# Mutating a nanobody against a bacterial VOC domain-containing protein

The target is a bacterial VOC domain-containing protein: MIQRQIVQNAYVVNDVFQSALRMVDLIGAGPFFVLEHIALSECLYRGKQVHFDHTSAYGQCGPIMIELVQQNNDAPSAFRDMYAPGEEGLHHVASFVDDFDAEVARYAALGFEAANLATTTGGTRFAYIDTTSLLGHMVEFYEDDQGVRDFYAMVAAAAVDWDGSDPVRVLG

The starting binder is a nanobody, numbered sequentially along its chain: QVQLQESGGGLVQPGGSLRLSCAASGDISSINLRGWYRQSPGKQRELVATIIRYVAFDHVYSVKGRFTISRENAKNAWYLQMNSLKPEDTGVYYCHAFRGLFDMSWGQGTQVTVSS

A model of the two together, with the target as the first chain:
């Protein structure tokens, strides 16, 4: 049995800065790193090219990274499939996958289609699979590469013996 | 792409000092975070210090007050000043740069050895 280890919980939020501070206070997650207007070389919404503009904050909580996603524009997206502007909530859990195309196809064969397929400017592919009818939330996975592993390791490393200072750090 | 090269490593006695330098070339305008990791023999890499714009963050409690990260825009470089060195600081030191989501660059590493 192949286990898809969950490495991230992610939430749709109205304001990443306010929500990051709440997560620090509520569950001690952090410090949070904010990436504004994340650049993607490709983003498909249910097979159609879209311009998806979002800002995310990433902070560790124990073995799990917390992501807070703020959609900045009106593009259709996996996030707007679940939450209208102004609404917040749990959106997805995430894992790494060795064979990205095979995993997309596996979910499709089970009746769960990708709501978004995207590629970062660095070439890392990721997908949001619409599992909401079964799970109440979506499933994300990244093509497993050193870049995604390094990012996760950096966010986790920042939380080691963290004293709560400078809880929200804007990267750009 | 960004290329990173470390310098300034070497052998030093306990209590001594070293200054590591990281020189960056290529698409340097895209770098959002600059930092230093270290790896002791038989251990995993650990994040030592980062600098975002001009704000420095220490990540290893045992080096607090002894190591200082700084940057120099005119030379596209950043530094790790290491004072009061101890044998446990021995390891390979890597500079790193973060340019965007899942996009980190690394130098090849410079050896620091603290022994009498």
């Amino acid at each position: 049995m192949i286990q898809r280890q969950i490495v991230q919980n992610a939430y749709v939020v109205n304001d990443v800065f306010q929500s990051a501070l709440r997560m620090v206070d509520l569950i001690g997650a952090g410090p949070f790193f904010v990436l504004e207007h994340i650049a993607l070389s490709e983003c498909l919404y249910r097979g159609k090219q879209v311009h998806f503009d979002h800002t995310s904050a990433y902070g560790q909580c124990g073995p799990i990274m917390i992501e807070l996603v703020q959609q900045n524009n009106d593009a259709p997206s996996a996030f707007r499939d679940m939450y209208a502007p102004g609404e917040e909530g749990l959106h997805h859990v995430a894992s790494f996958v060795d064979d990205f195309d095979a995993e997309v196809a596996r979910y499709a064969a089970l009746g769960f289609e990708a709501a978004n397929l995207a590629t970062t400017t660095g070439g890392t592919r990721f997908a949001y699979i619409d599992t909401t009818s079964l799970l109440g939330h979506m499933v994300e996975f990244y093509e497993d590469d050193q870049g995604v592993r390094d990012f996760y390791a950096m966010v986790a490393a920042a939380a080691v013996d963290w004293d709560g200072s400078d809880p929200v750090r804007v990267l750009g | 792409q960004v290329q990173l090269q470390e310098s300034g490593g070497g052998l030093v006695q306990p209590g001594g000092s070293l200054r590591l330098s990281c020189a960056a070339s290529g698409d340097i305008s895209s770098i959002n975070l600059r930092g230093w990791y270290r790896q002791s023999p038989g251990k995993q890499r650990e994040l030592v210090a980062t600098i975002i714009r001009y704000v420095a963050f220490d990540h290893v409690y045992s080096v607090k007050g002894r190591f200082t990260i700084s940057r120099e825009n005119a030379k596209n470089a950043w530094y790790l000043q290491m004072n009061s060195l101890k044998p446990e600081d021995t390891g390979v030191y890597y500079c790193h740069a973060f340019r965007g989501l899942f996009d980190m660059s690394w130098g090849q590493g410079t050896q620091v050895t603290v022994s009498s």

All structures and binding outcomes here are computed predictions, not laboratory measurements.

1. With L101H, the binder is predicted to grip the target worse than the starting design does. Leu101, in the binder's CDR3 loop, nestles among the target's Leu35, Ile38, Tyr58 and Phe151. Histidine gives these up for target Ala39, and the binder's neighbouring Phe102 loses part of its own packing. A polar ring probably suits this hydrophobic patch poorly, and leucine stays.

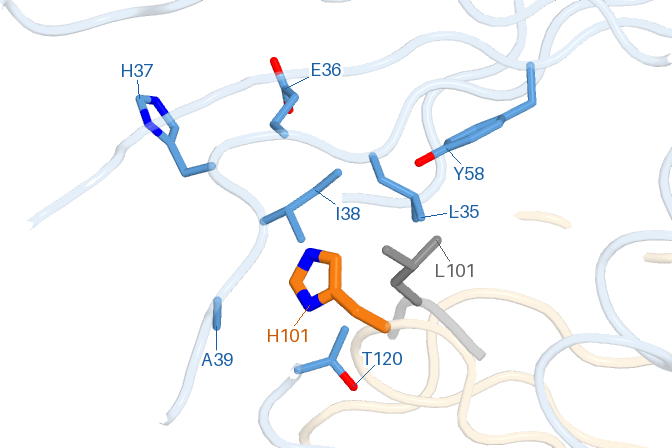
L101H, with the old side chain gray, the new one orange, and target residues including Leu35, Ile38, Ala39 and Tyr58 blue. Dashes in these pictures mark polar contacts in a single prediction; the description keeps to bonds found in a majority of the models.

2. The N32K mutant is expected to bind more avidly than the best design so far. At this CDR1 position, asparagine and lysine both rest against target Leu171. Lysine brings a longer hydrocarbon stem and a positive charge, but the contacts do not explain the gain. N32K is carried forward.

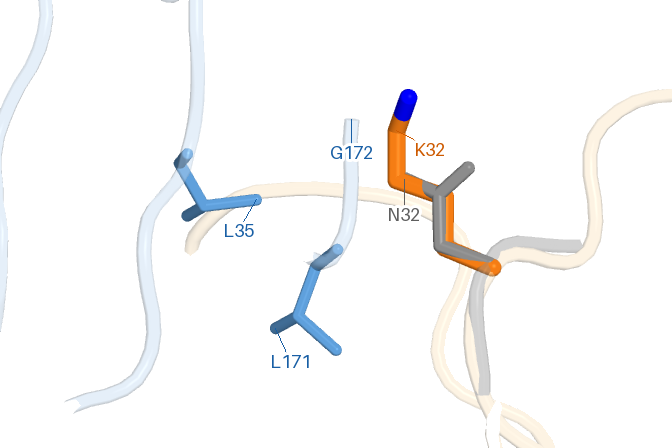
N32K beside target Leu35, Leu171 and Gly172.

3. Here's my read on H59W with M104R: probably a large loss in predicted affinity. Beforehand, His59 in CDR2 touches target Ala158, and Met104 in CDR3 lies against target Asp150 and Met154. The mutant cannot be placed reliably on the target, so its contacts are unknown. Either the added bulk or the new charge could be responsible, and neither mutation is kept.

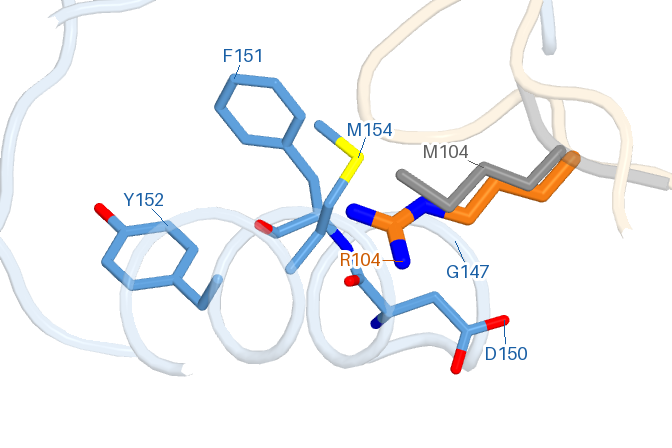
M104R laid onto the earlier design's pose, near target Asp150, Phe151 and Met154.

4. Benchmarked against the best design so far, the I52T mutant ranks lower for predicted binding. Ile52 in CDR2 fits against the target's Phe33, Arg169 and Leu171, whereas threonine only grazes target Val170 and Leu171. The smaller, more polar side chain seems unable to fill this site, and isoleucine remains.

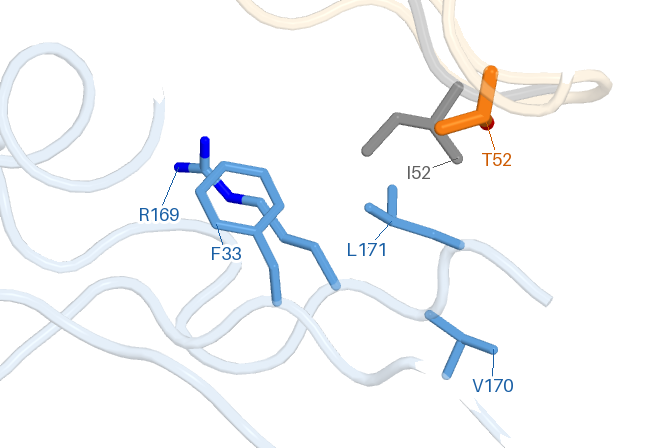
I52T with target Phe33, Arg169, Val170 and Leu171.

5. F57Y probably leaves the binder holding on about as tightly, as modelled. Either ring at this CDR2 position leans on target Asp166 and Arg169, and tyrosine adds a hydrogen bond to that aspartate. The bond may only repay the cost of taking both partners away from water. Phe57 is retained.

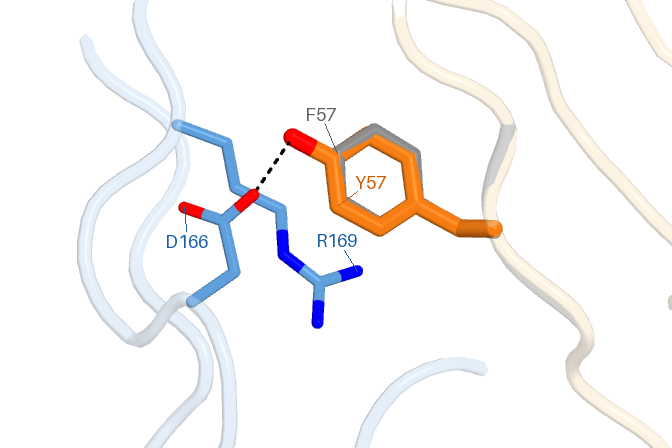
F57Y next to target Asp166 and Arg169.

6. With F98Y, the binder's predicted grip weakens. This CDR3 ring still meets the target's Leu35, Phe151 and Leu171, but its new hydroxyl finds no hydrogen-bond partner on the target. The extra size or polarity may be the cost, despite contacts gained by the binder's Lys32 and Leu47. The mutation is dropped.

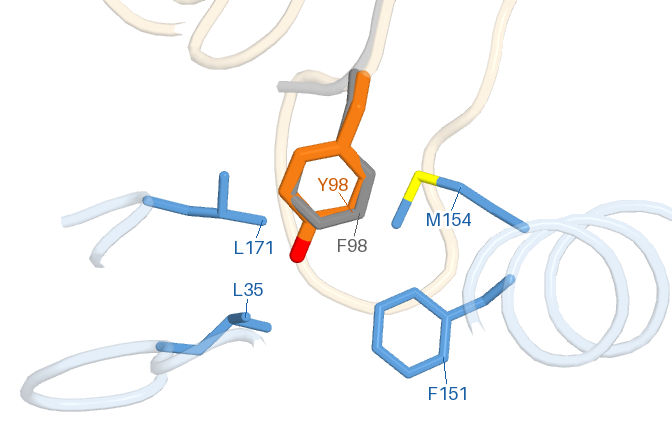
F98Y among target Leu35, Phe151, Met154 and Leu171.

7. The mutant combining R53Y and L101Y is expected to bind far less avidly. Binder position 53, in CDR2, makes no lasting target contact before or after. Tyr101 hydrogen-bonds to target Tyr58 and touches target Ile38, Thr120 and Phe126, but loses leucine's hold on target Leu35 and Phe151. That loss is a plausible cause, although the mutations cannot be judged separately. Both are discarded.

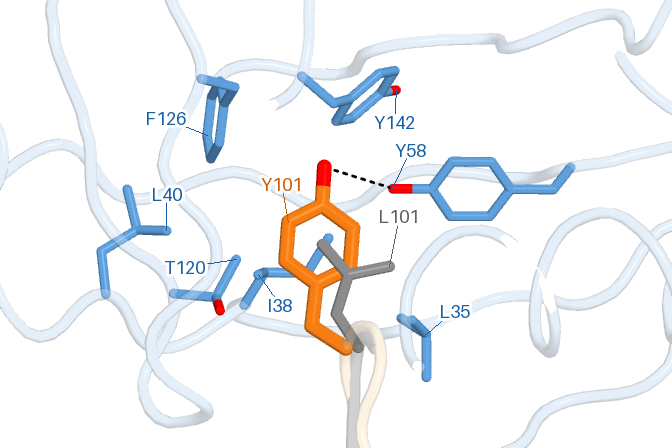
L101Y with target residues including Leu35, Ile38, Tyr58, Thr120 and Phe126.

8. My read on F98W is a large drop in predicted affinity. Tryptophan keeps target Phe151 but trades the target's Leu35 and Leu171 for its Asp150 and Met154, while binder Met104 loses contact with that methionine. The larger ring seems to intrude on a neighbour's place, and new contacts from binder Lys32 do not compensate. F98W is not kept.

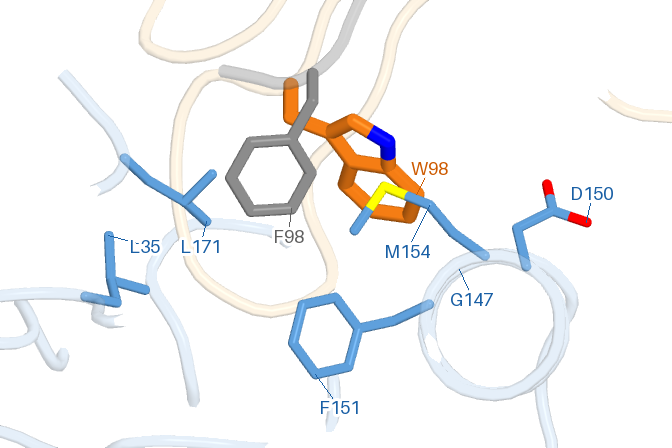
F98W with target residues including Asp150, Phe151 and Met154.

9. Together, I52L and F102Y probably leave the binder attached far less tightly, as computed. Leu52 keeps target Arg169 and Leu171 but misses target Phe33. In CDR3, Tyr102 retains the target's Thr120, Thr124, Tyr142, Val148 and Phe151, loses its Gly147, and adds a hydrogen bond to its Tyr142. Altered branching or a hydroxyl in a snug site could each hurt, and neither mutation goes forward.

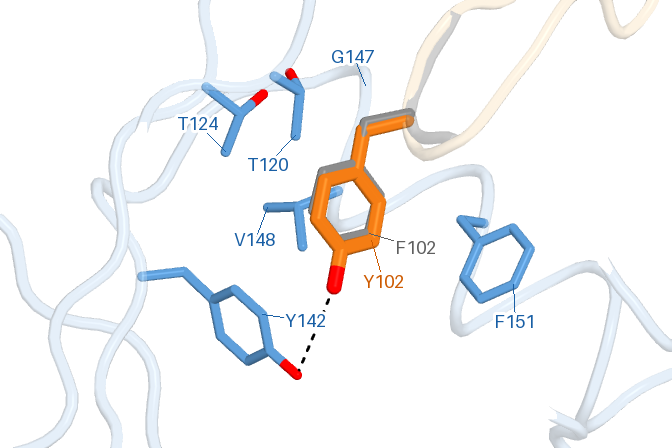
F102Y amid target Thr120, Thr124, Tyr142, Gly147, Val148 and Phe151.

10. With R53K and F98L, the binder is predicted to grip the target better. Lys53, like the arginine it replaces, has no consistent partner here. Leu98 keeps only target Phe151, while binder Lys32 takes up target Leu35 and binder Phe102 loses target Gly147. A smaller residue at 98 may let its neighbours settle, which would fit the tyrosine and tryptophan results, but R53K could also contribute. Both are carried forward.

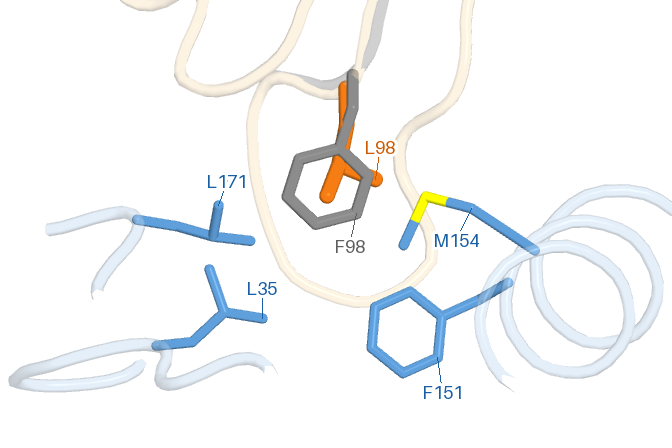
F98L near target Leu35, Phe151, Met154 and Leu171.

11. The I52R mutant is expected to bind much less avidly than the best design so far. Arginine forms a salt bridge with target Asp166 but abandons target Phe33. The binder's Lys32, Leu33 and Leu47 also lose packing, while its Tyr37 comes into contact. The long, charged side chain apparently shifts the interface at a cost the salt bridge cannot cover, and Ile52 stays.

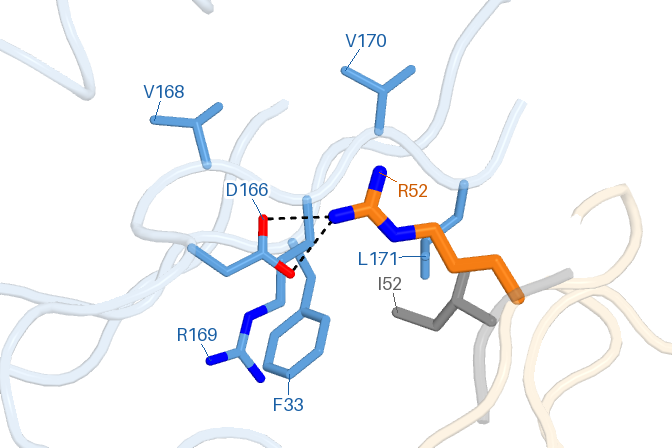
I52R with target residues including Phe33, Asp166, Arg169 and Leu171.

12. Compared with the best design so far, I52F ranks lower for computed binding. Phenylalanine lies against the target's Arg169, Val170 and Leu171, but contact with target Phe33 disappears again. Since both side chains are hydrophobic, shape probably matters here too. Isoleucine is retained.

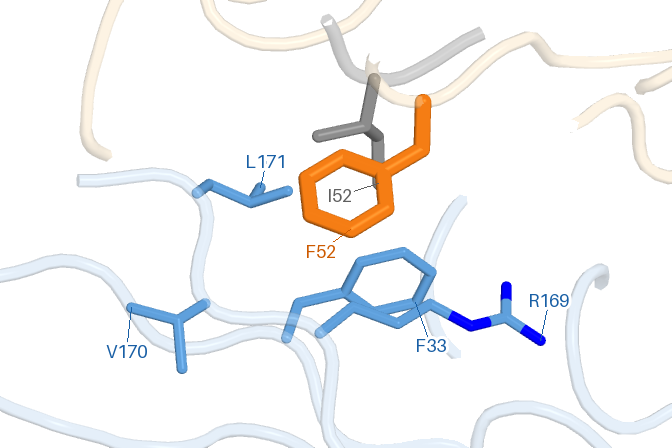
I52F beside target Phe33, Arg169, Val170 and Leu171.

13. F57M with F102G probably leaves the binder far more loosely bound, by prediction. Met57 keeps target Arg169 but loses target Asp166. Gly102, having no side chain, merely brushes the site the ring filled, and binder Leu101 loses the target's Leu35, Ile38 and Tyr58. An emptied site and a more flexible CDR3 are likely causes, though F57M may share the blame. Neither is kept.

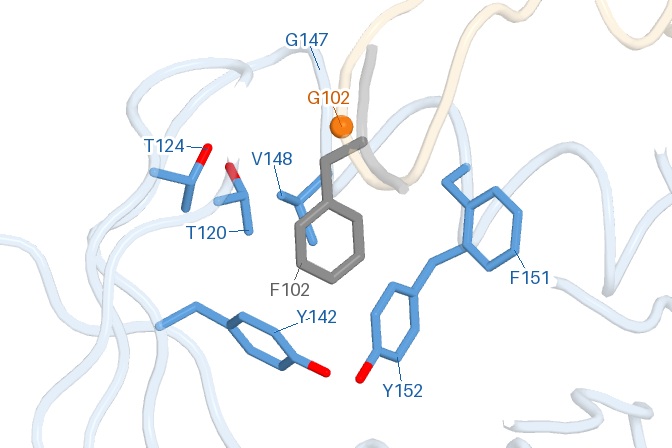
F102G with target residues including Tyr142, Gly147, Val148 and Phe151.

14. With H59Y, the binder's modelled grip improves. Tyrosine preserves histidine's contact with target Ala158 and adds a hydrogen bond to target Arg169. Its longer reach seems to supply a polar partner without sacrificing packing. H59Y is carried forward.

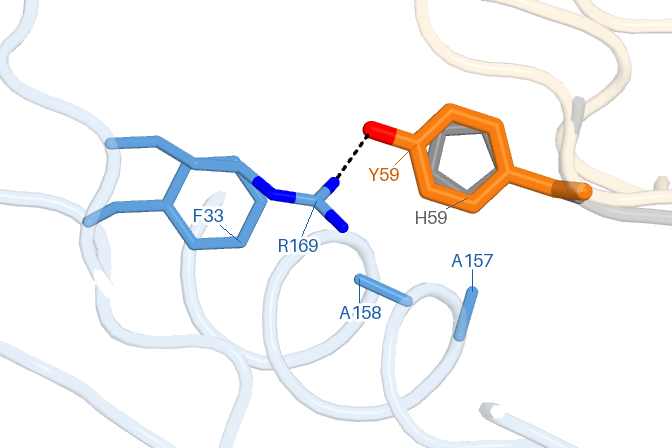
H59Y near target Phe33, Ala157, Ala158 and Arg169.

15. The mutant carrying Y59N and L101V is expected to bind less avidly. Asn59 only skims the surface and loses the hydrogen bond to target Arg169. Val101 keeps most of leucine's partners but not target Thr120, which Leu101 now reaches, and the binder's Lys32 and Lys53 lose their packing against target Gly172. Both replacements may simply be too short, though their effects cannot be separated. Both are dropped.

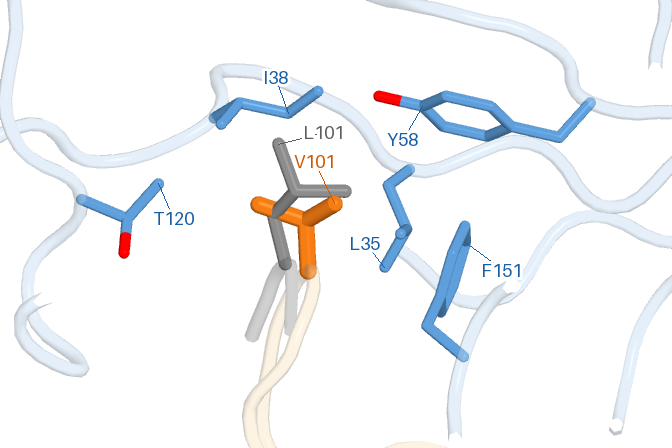
L101V among target Leu35, Ile38, Tyr58, Thr120 and Phe151.

16. My read on H96L with L98F is a probable loss in predicted affinity. His96 in CDR3 lightly touches target Met154, while leucine there finds no regular partner. Phe98 regains target Leu35 and Leu171, but binder Lys32 loses target Leu35 and Gly172, including a backbone-to-backbone hydrogen bond with the glycine. This suggests competition for space between binder positions 32 and 98, although H96L may also matter. Neither mutation is adopted.

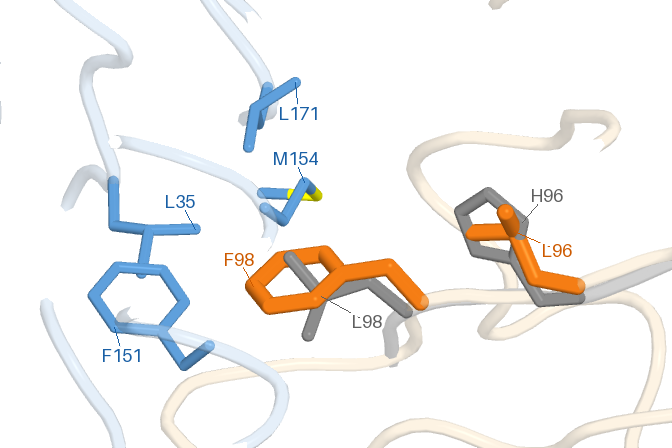
L98F and H96L with target Leu35, Phe151, Met154 and Leu171.

The best design overall carries N32K, R53K, H59Y and F98L. It is predicted to bind far better than the starting design, with a confidently modelled interface.

Its sequence is: QVQLQESGGGLVQPGGSLRLSCAASGDISSIKLRGWYRQSPGKQRELVATIIKYVAFDYVYSVKGRFTISRENAKNAWYLQMNSLKPEDTGVYYCHALRGLFDMSWGQGTQVTVSS

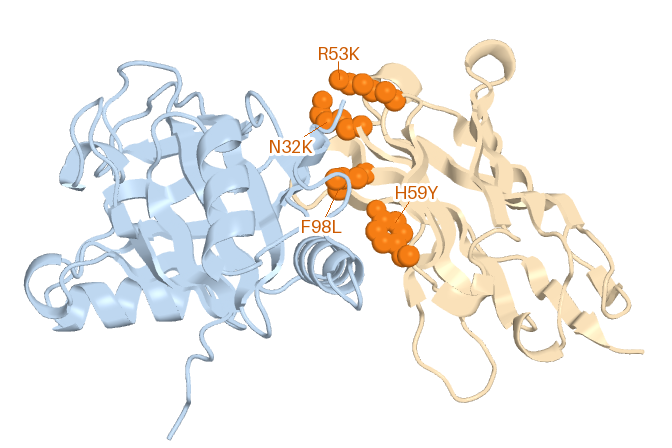
The final complex, with the target pale blue, the binder pale orange and the side chains that differ from the start as orange spheres.

For this target, the predictions favor a closely fitted hydrophobic CDR3 around target Phe151: leucine at binder position 101, phenylalanine at 102 and probably a compact leucine at 98. In CDR2 they favor Ile52, the only residue tried there that reaches target Phe33, an aromatic ring at 57, and Tyr59 with its hydrogen bond to target Arg169. In CDR1 they favor Lys32, lying along the target's Leu35, Leu171 and Gly172. The binder's Leu33, Leu47, Lys53, Met104 and Trp106 complete the interface, though none is tested alone.

The predictions disfavor larger rings at binder position 98, polar rings at 101, a change of shape or charge at 52 and, probably, removing the ring at 102. Here, a new hydrogen bond or salt bridge appears worth having only when the hydrophobic packing around it survives.